User: The target is gamma-butyrobetaine hydroxylase-like N-terminal domain-containing protein.

Target sequence: MTTSTPNVTDLKLKRKSRILEISFDNGEQYQLTCEMLRVYSPSAEVHGHGNPKLVTHKKNVNITRIEPVGNYAVKIVFDDGHDTGLFSWQVLYDLATHQVELWEKYLARLRAEKASREPLIAMNIKYN

Starting antibody Fv: VH: QVQLVQSGAEVKKPGSSVKVSCKASGGSSDIDNISWVRQAPGQGLEWMGRIITDIRFTNYAQKFQGRVTITADKSTSTAYMELSSLRSEDTAVYYCARVAKDEKTHPPYLDYWGQGTLVTVSS VL: DIQMTQSPSSVSASVGDRVTITCRASQGINKHLAWYQQTPGKAPKLLIYAASTLQSGVPSRFSGSGSGTDFTLTISSLQPEDFATYYCQQSGGLLWTFGPGTKVDIK

Folding the sequences together gives this model.
């Protein structure tokens, strides 16, 4: 008999530290960085067969709003304009319970692709 | 003590809308998390919905989905509930209540309630 | 949606009586249950949260127990100010539900 995914019972954004606190009905509470939620956003997965798109330069991203989707998910809207990620309770719980290994996997992929977590600096280039 | 002061009683015609206000006298943090609950005459309590103001998260009981809108204005320390397409069965006392939780436990609960606002929908 | 029931719907009791009110959820809600007291013409008042934790300022004659689906509110020795209607409320998800209430009347 498979255990069902616990339901989300509460959400709290720690805006200064960019951490979403998620409470579940099994009495567990987890903290996920806004960066982790952004880089593992379900909609960031685009066309690849088995290799999701590597999301970069999101170290300082924050959440602007969260919208309910039925009784099973939320849409999380980020301050970089990303608003297409549908985070089911299963996705949130999987991220929360595997965050250390998922974060290490993300960092390893950044190193392999020589990519950065640092925000992009707007270039103000004037020729002549 | 936390005080939530609601707007005064209203009499409305069917088909119209009502917007009830809930002002926190202790400051804007008391409206960070607000629930609305109604009670028809002689009936039990009925949860309508909740707002978490900082993330603009609102969710509503299925019965009210599409007719209720809950908002908050941190600058005035005031939450609002608007119910549209009013019918006679919407005659009720409408309460706002602060949603709190203990740091050592995670279940939310309604620790302070407004005085209630009677809305009468006359046919 | 999680349905809540309460038993009994009403009870007649005398000052000094022990009163027990039960609340049942249609699915498990762990300890995500609160109890409220309402006297006529007044707003509800929080008594107990997290199934068994007494709110500050609530007399110790009130106690709560239970987890999962079955919950109990007990008044160990009923006082005149306790004649009221009592509601349970679940917060085991983002959609909340009150029980239908239990009226405690003077015998």
């Amino acid at each position: 008999m498979t255990t069902s995914t616990p339901n989300v019972t509460d959400l709290k954004l720690k805006r200064k530290s960019r951490i979403l606190e998620i409470s579940f009905d099994n009495g567990e509470q987890y903290q996920l960085t806004c960066e982790m939620l952004r880089v593992y956003s379900p909609s960031a997965e685009v066309h690849g067969h088995g290799n999701p798109k590597l999301v970069t330069h999101k170290k300082n991203v924050n959440i602007t709003r969260i919208e309910p989707v039925g009784n099973y998910a939320v849409k999380i809207v980020f301050d970089d304009g990303h608003d297409t990620g549908l985070f089911s309770w299963q996705v949130l719980y999987d991220l929360a319970t595997h965050q250390v290994e998922l974060w290490e996997k993300y960092l390893a992929r950044l190193r392999a692709e020589k990519a950065s977590r640092e925000p992009l600096i707007a270039m103000n280039i004037k020729y002549n | 003590q936390v005080q939530l002061v609601q707007s005064g009683a209203e009499v409305k015609k069917p088909g119209s809308s009502v917007k009830v206000s809930c002002k926190a006298s202790g400051g804007s943090s008391d409206i960070d998390n607000i629930s609305w609950v109604r009670q028809a005459p002689g009936q039990g309590l009925e949860w309508m919905g909740r707002i978490i103001t900082d993330i603009r998260f609102t969710n509503y009981a299925q019965k009210f989905q599409g007719r209720v809108t809950i908002t908050a204005d941190k600058s005035t320390s005031t939450a609002y509930m608007e119910l549209s397409s009013l019918r006679s069965e919407d005659t009720a006392v409408y309460y706002c209540a602060r949603v709190a939780k203990d740091e050592k436990t995670h279940p939310p609960y309604l620790d302070y309630w407004g005085q209630g606002t009677l809305v009468t929908v006359s046919s | 949606d999680i349905q809540m029931t309460q038993s009994p719907s009403s009870v007649s009791a005398s000052v000094g009586d022990r009163v027990t009110i039960t609340c049942r959820a249609s699915q498990g809600i762990n300890k995500h249950l609160a109890w409220y007291q309402q006297t006529p013409g007044k707003a509800p008042k929080l008594l107990i949260y997290a199934a068994s934790t007494l709110q500050s300022g609530v007399p110790s004659r009130f106690s709560g127990s239970g987890s999962g689906t079955d919950f109990t509110l007990t008044i160990s020795s009923l006082q005149p100010e306790d004649f009221a209607t009592y509601y349970c409320q679940q917060s085991g998800g983002l959609l909340w539900t009150f029980g239908p209430g239990t009226k405690v009347d003077i015998k």

Reply: Every structure and binding outcome here is computed, and none is measured.

User: Numbering each chain sequentially, with H: for heavy, L: for light and no prefix for the target, what do H:p.Arg56Gly and H:p.Lys101Ser do?

Reply: Computed binding stays about level, so the starting design remains the incumbent. In CDR-H2, H:Arg56 packs against target Arg65 despite their like charges, whereas glycine only grazes Ile66. In CDR-H3, H:Ser101 brushes Asp10, where lysine has no steady contact. Lost packing and relieved repulsion may cancel out.

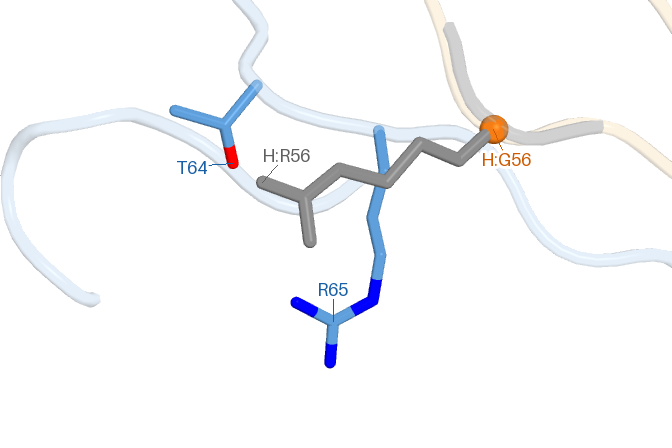
H:p.Arg56Gly beside target Thr64 and Arg65, with the old side chain gray, the new one orange and target residues blue. Dashes in these pictures mark polar contacts in a single prediction; the discussion ignores those that don't recur across predictions.

User: What about H:p.Tyr109Arg with L:p.Leu95Tyr?

Reply: Computed binding goes up, making this mutant the incumbent. In CDR-L3, L:Leu95 packs against Asn71. Tyrosine keeps that contact, also lies against Gly70 and hydrogen-bonds to its backbone. A ring with a polar tip plausibly suits this target loop. H:109 has no steady contact before or after, though an indirect contribution is possible.

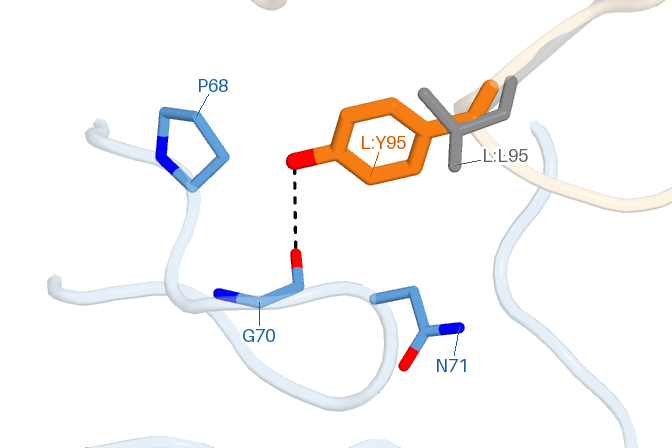
L:p.Leu95Tyr with target Pro68, Gly70 and Asn71.

User: And H:p.Asp54Glu with L:p.Gly93Ile?

Reply: Computed binding goes down, and neither is kept. H:Glu54 retains aspartate's backbone hydrogen bond to Arg15 and adds a salt bridge to it. L:Ile93 rests on Asn7 and Asn71, where glycine skims Val8 and Thr9. These added contacts do not explain the decline, though replacing glycine might strain CDR-L3.

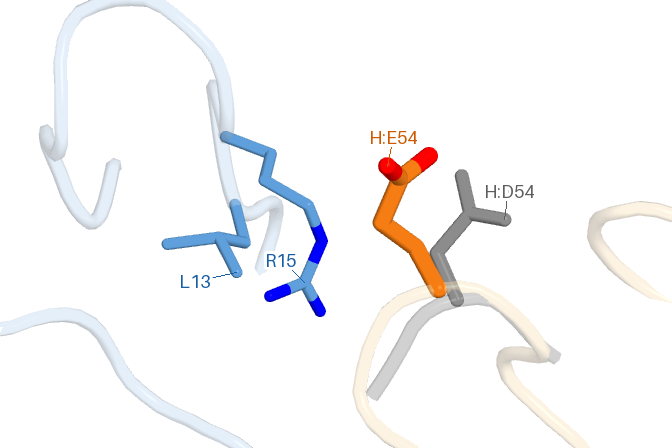
H:p.Asp54Glu with target Leu13 and Arg15.

User: How do H:p.Phe57Tyr and L:p.Leu94Phe fare?

Reply: Computed binding goes down sharply, with no reliable docking arrangement. In the incumbent, H:Phe57 sits against Leu11, Ile66 and Pro68, and L:Leu94 against Val8, Thr9 and Trp89. Burying a hydroxyl in the first, hydrophobic patch could be costly, but this pair cannot separate the mutations' effects.

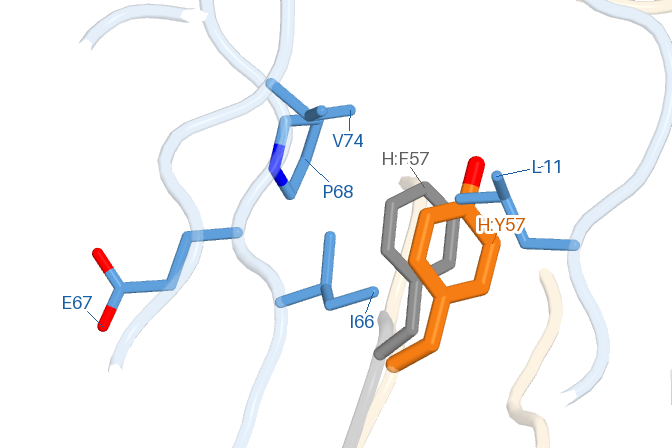
H:p.Phe57Tyr laid onto the incumbent's pose, with target Leu11, Ile66, Glu67, Pro68 and Val74.

User: What happens with H:p.Asn59Tyr and H:p.Thr105Ile?

Reply: Again computed binding goes far down, and the antibody cannot be placed with confidence. The incumbent's H:Asn59 leans on Pro68, while H:Thr105 just reaches Gly27 and Gln29. Tyrosine may crowd the proline, or isoleucine may suit its polar surroundings poorly.

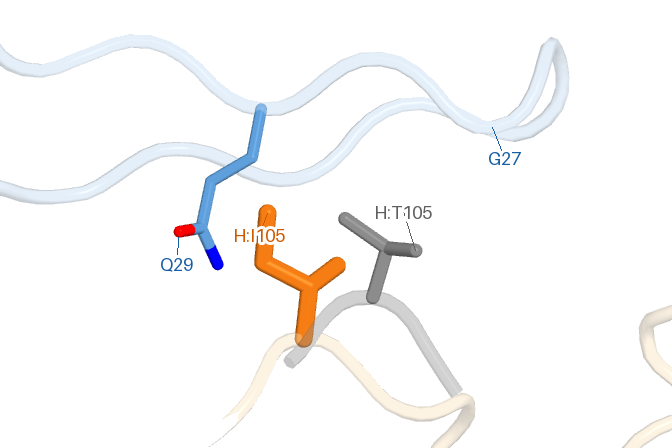
H:p.Thr105Ile with target Gly27 and Gln29.

User: Suppose H:p.Arg56Gly is combined with L:p.Gly92Asn and L:p.Leu95Tyr's position changes again, through L:p.Tyr95Pro?

Reply: That sends computed binding steeply down, leaving no dependable pose. Proline cannot supply L:Tyr95's hydrogen bond to Gly70, and asparagine adds bulk where L:Gly92 skims Asn7, Thr9 and Asp25. Both could reshape CDR-L3. Giving up H:Arg56's contact with Arg65 is tolerated in the first mutant, so suspicion falls mainly on the light chain.

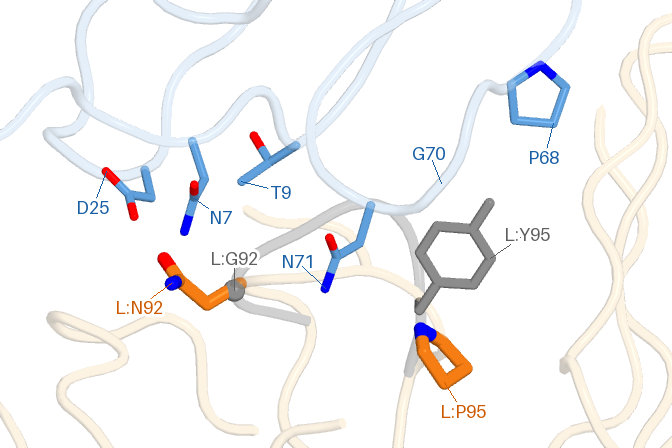
L:p.Tyr95Pro and L:p.Gly92Asn laid onto the incumbent's pose, with target Asn7, Thr9, Asp25, Pro68, Gly70 and Asn71.

User: What about H:p.Asn59Ser with H:p.Lys101Ser?

Reply: Up goes computed binding, and this mutant becomes the incumbent. H:Ser59 gives up asparagine's packing on Pro68, and H:Ser101 again only brushes Asp10. The contacts offer no clear explanation. A small residue at H:59 may fit more easily, consistent with the tyrosine mutant's decline, but neither serine is tested alone.

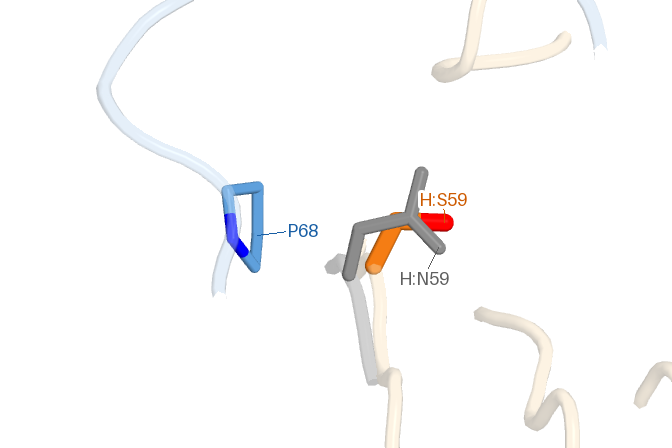
H:p.Asn59Ser with target Pro68.

User: And L:p.Gly92Tyr with L:p.Tyr95Trp?

Reply: Computed binding goes down heavily, and no trustworthy complex emerges. Tryptophan lacks the hydroxyl of L:Tyr95, which bonds to Gly70's backbone, and a ring at L:92 may not fit beside Asn7, Thr9 and Asp25. Both mutants replacing L:Gly92 fare badly, but both also replace L:Tyr95, so the cause stays open.

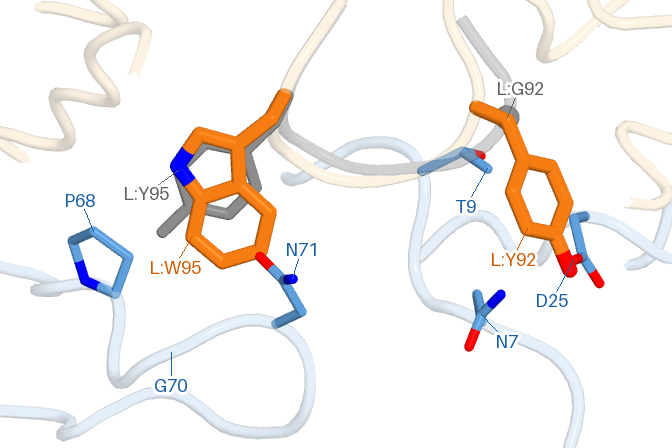
L:p.Tyr95Trp and L:p.Gly92Tyr laid onto the incumbent's pose, with target Asn7, Thr9, Asp25, Pro68, Gly70 and Asn71.

User: What do H:p.Ile55Ser and H:p.Thr105Asn do?

Reply: They take computed binding a long way down. H:Ile55 nestles against Leu11, Leu13 and Ile66, and pairs backbone to backbone with Ile66. Serine keeps that pairing but trades the packing for hydrogen bonds to the leucines' backbones. H:Asn105 bonds to Ser23 and the backbones of Gly27 and Glu28, and rests on Gln29. Elsewhere, H:Pro108 leaves Asp10, and H:Arg56 nears the like-charged Arg15. The new polar bonds apparently fail to repay these costs, notably the lost hydrophobic packing.

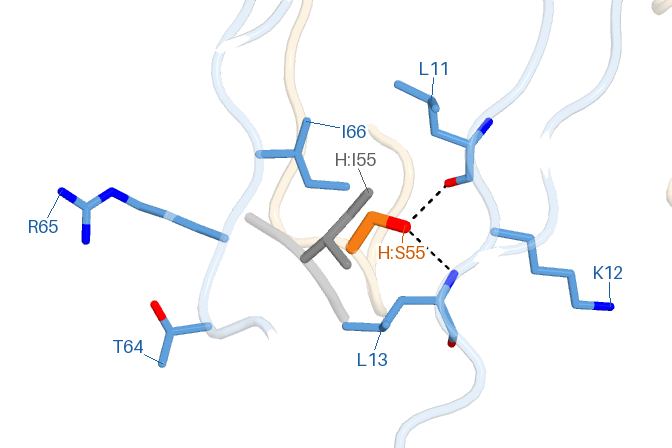
H:p.Ile55Ser with target Leu11, Lys12, Leu13, Thr64, Arg65 and Ile66.

User: How about H:p.Asp54Lys with L:p.Leu94Glu?

Reply: Computed binding goes down by a wide margin, and the antibody docks differently. H:54 exchanges its backbone bond with Arg15 for a hydrogen bond to Asn71. L:94 leaves Thr9 and Trp89 for a salt bridge with Arg15 and a backbone bond with Thr64. Lysine near arginine and a carboxylate against tryptophan could each disfavor the original pose.

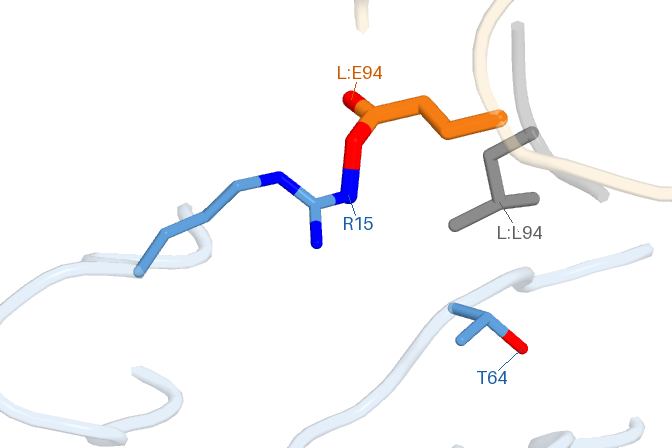
L:p.Leu94Glu with target Arg15 and Thr64, the incumbent laid onto the new pose.

User: And H:p.Ile55Tyr with H:p.Thr105Tyr?

Reply: The result is a large step down in computed binding. H:Tyr55 still packs on Leu11, Leu13 and Ile66 and bonds to Leu11's backbone, but loses the backbone pairing with Ile66. H:Tyr105 bonds to Thr9 and lies against Asp10, Ser23 and Gln29, while H:Pro108 leaves Asp10. The ring at H:55 may push the backbones apart, although H:105 could share the blame.

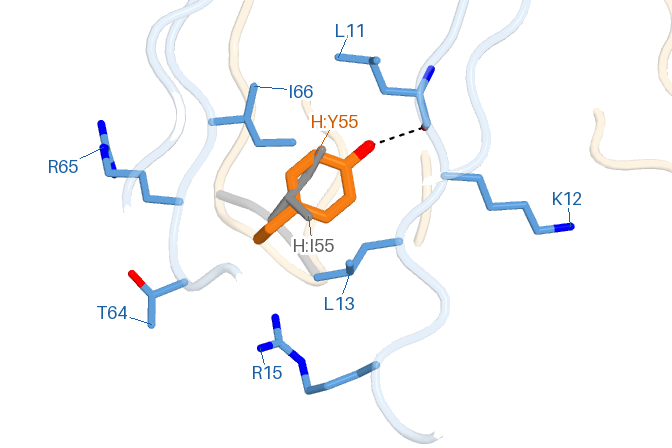
H:p.Ile55Tyr with target Leu11, Lys12, Leu13, Arg15, Thr64, Arg65 and Ile66.

User: What comes of H:p.Pro107Val, H:p.Leu110Met and L:p.Leu94Phe?

Reply: Computed binding goes up, and the incumbent takes all three. Where leucine packs on Thr9 and Trp89, L:Phe94 also reaches Val8, Asp10 and Leu11, plausibly filling the site better. Neither heavy-chain position has steady contacts before or after, but they may shift CDR-H3: H:His106 now packs on and hydrogen-bonds to Gln29, while H:Pro108 eases off Asp10. L:Tyr95 also loses its packing on Gly70. Credit cannot be divided, but phenylalanine's fit here casts suspicion on H:p.Phe57Tyr in their earlier pairing.

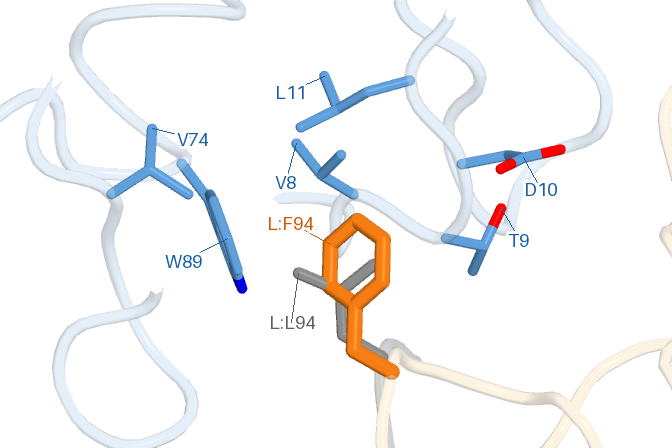
L:p.Leu94Phe with target Val8, Thr9, Asp10, Leu11, Val74 and Trp89.

User: What about H:p.Ile55Gly with H:p.Arg56Met?

Reply: Here computed binding goes down steeply. H:Gly55 keeps none of isoleucine's contacts, and H:Met56 packs on Leu13, Arg15 and Thr64 instead of Arg65. H:Asp54 loses its bond to Arg15, and H:Phe57 its contact with Glu67. CDR-H2 seems to slip without isoleucine anchoring it.

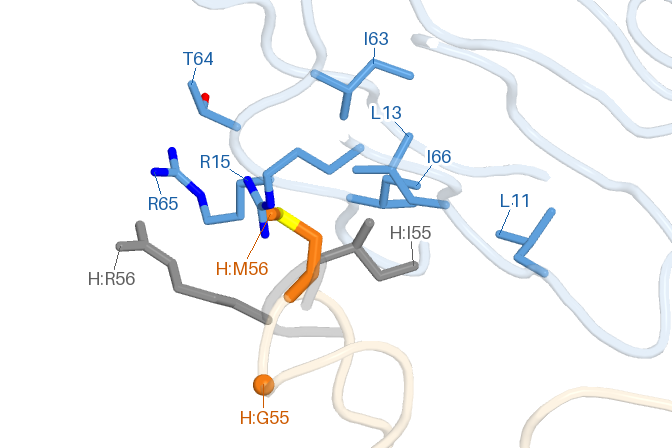
H:p.Arg56Met and H:p.Ile55Gly with target Leu11, Leu13, Arg15, Ile63, Thr64, Arg65 and Ile66.

User: And H:p.Pro108Ala, L:p.Phe94Ile and L:p.Tyr95Ala?

Reply: Computed binding goes well down, a large loss. L:Ile94 keeps Trp89 and gains Asn71 but no longer packs along Val8 to Leu11. L:Ala95 loses the Gly70 bond and only grazes Asn71, and H:Ala108 gives up proline's faint contacts with Thr9 and Asp10. H:Arg50 gains a bond to Thr9's backbone, but H:Arg56 leaves Arg65 and H:Phe57 leaves Glu67. Removing both CDR-L3 rings is the likeliest cause.

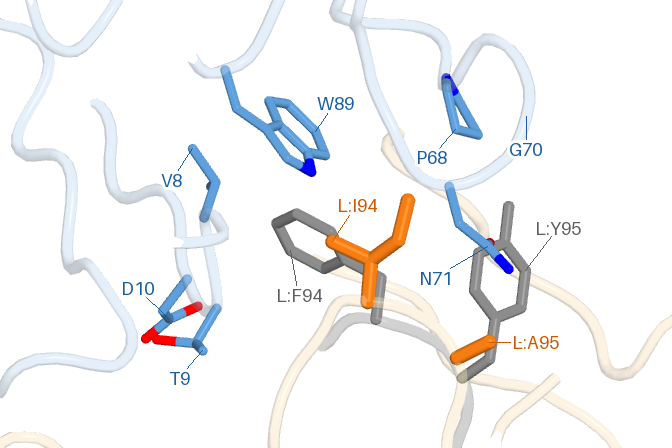
L:p.Phe94Ile and L:p.Tyr95Ala with target Val8, Thr9, Asp10, Pro68, Gly70, Asn71 and Trp89.

User: Which design is best overall?

Reply: The incumbent, carrying H:p.Asn59Ser, H:p.Lys101Ser, H:p.Pro107Val, H:p.Tyr109Arg, H:p.Leu110Met, L:p.Leu94Phe and L:p.Leu95Tyr. Its computed binding is far above the starting design's, and its interface is confidently predicted.

Its sequence: VH: QVQLVQSGAEVKKPGSSVKVSCKASGGSSDIDNISWVRQAPGQGLEWMGRIITDIRFTSYAQKFQGRVTITADKSTSTAYMELSSLRSEDTAVYYCARVASDEKTHVPRMDYWGQGTLVTVSS VL: DIQMTQSPSSVSASVGDRVTITCRASQGINKHLAWYQQTPGKAPKLLIYAASTLQSGVPSRFSGSGSGTDFTLTISSLQPEDFATYYCQQSGGFYWTFGPGTKVDIK

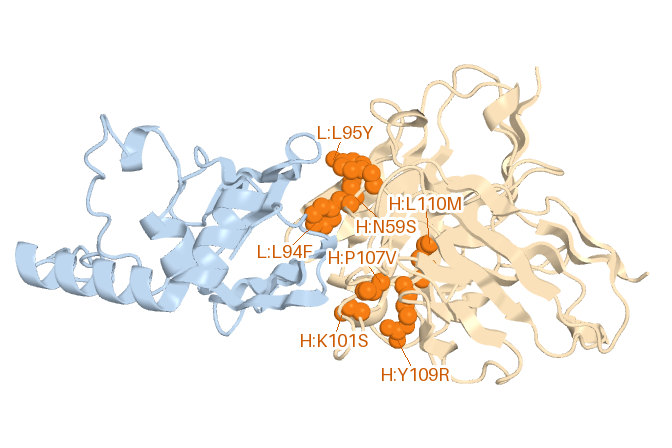
The whole final complex, with the target pale blue, the binder pale orange and side chains differing from the start as orange spheres.

User: What does this target want from a binder?

Reply: The predictions favor hydrophobic anchors in CDR-H2 and CDR-L3. These are isoleucine at H:55, packing on Leu11, Leu13 and Ile66 with its backbone paired to Ile66; phenylalanine at H:57, reaching Pro68; and phenylalanine at L:94, spanning Val8 to Leu11 and Trp89. Beside them, tyrosine at L:95 supplies a hydrogen bond to Gly70's backbone.

Polar contacts complete the favored interface: H:Arg50 with Asp10, H:Asp54 with Arg15, H:His106 with Gln29, and L:Asn30 with Asp25, against which L:His32 also packs.

The predictions lean against polar or charged replacements at the anchors, shrinking or enlarging H:55, bulk at H:59, and replacing L:Gly92 or L:Gly93, though each is seen only alongside other mutations. Extra hydrogen bonds or salt bridges do not by themselves ensure better computed binding.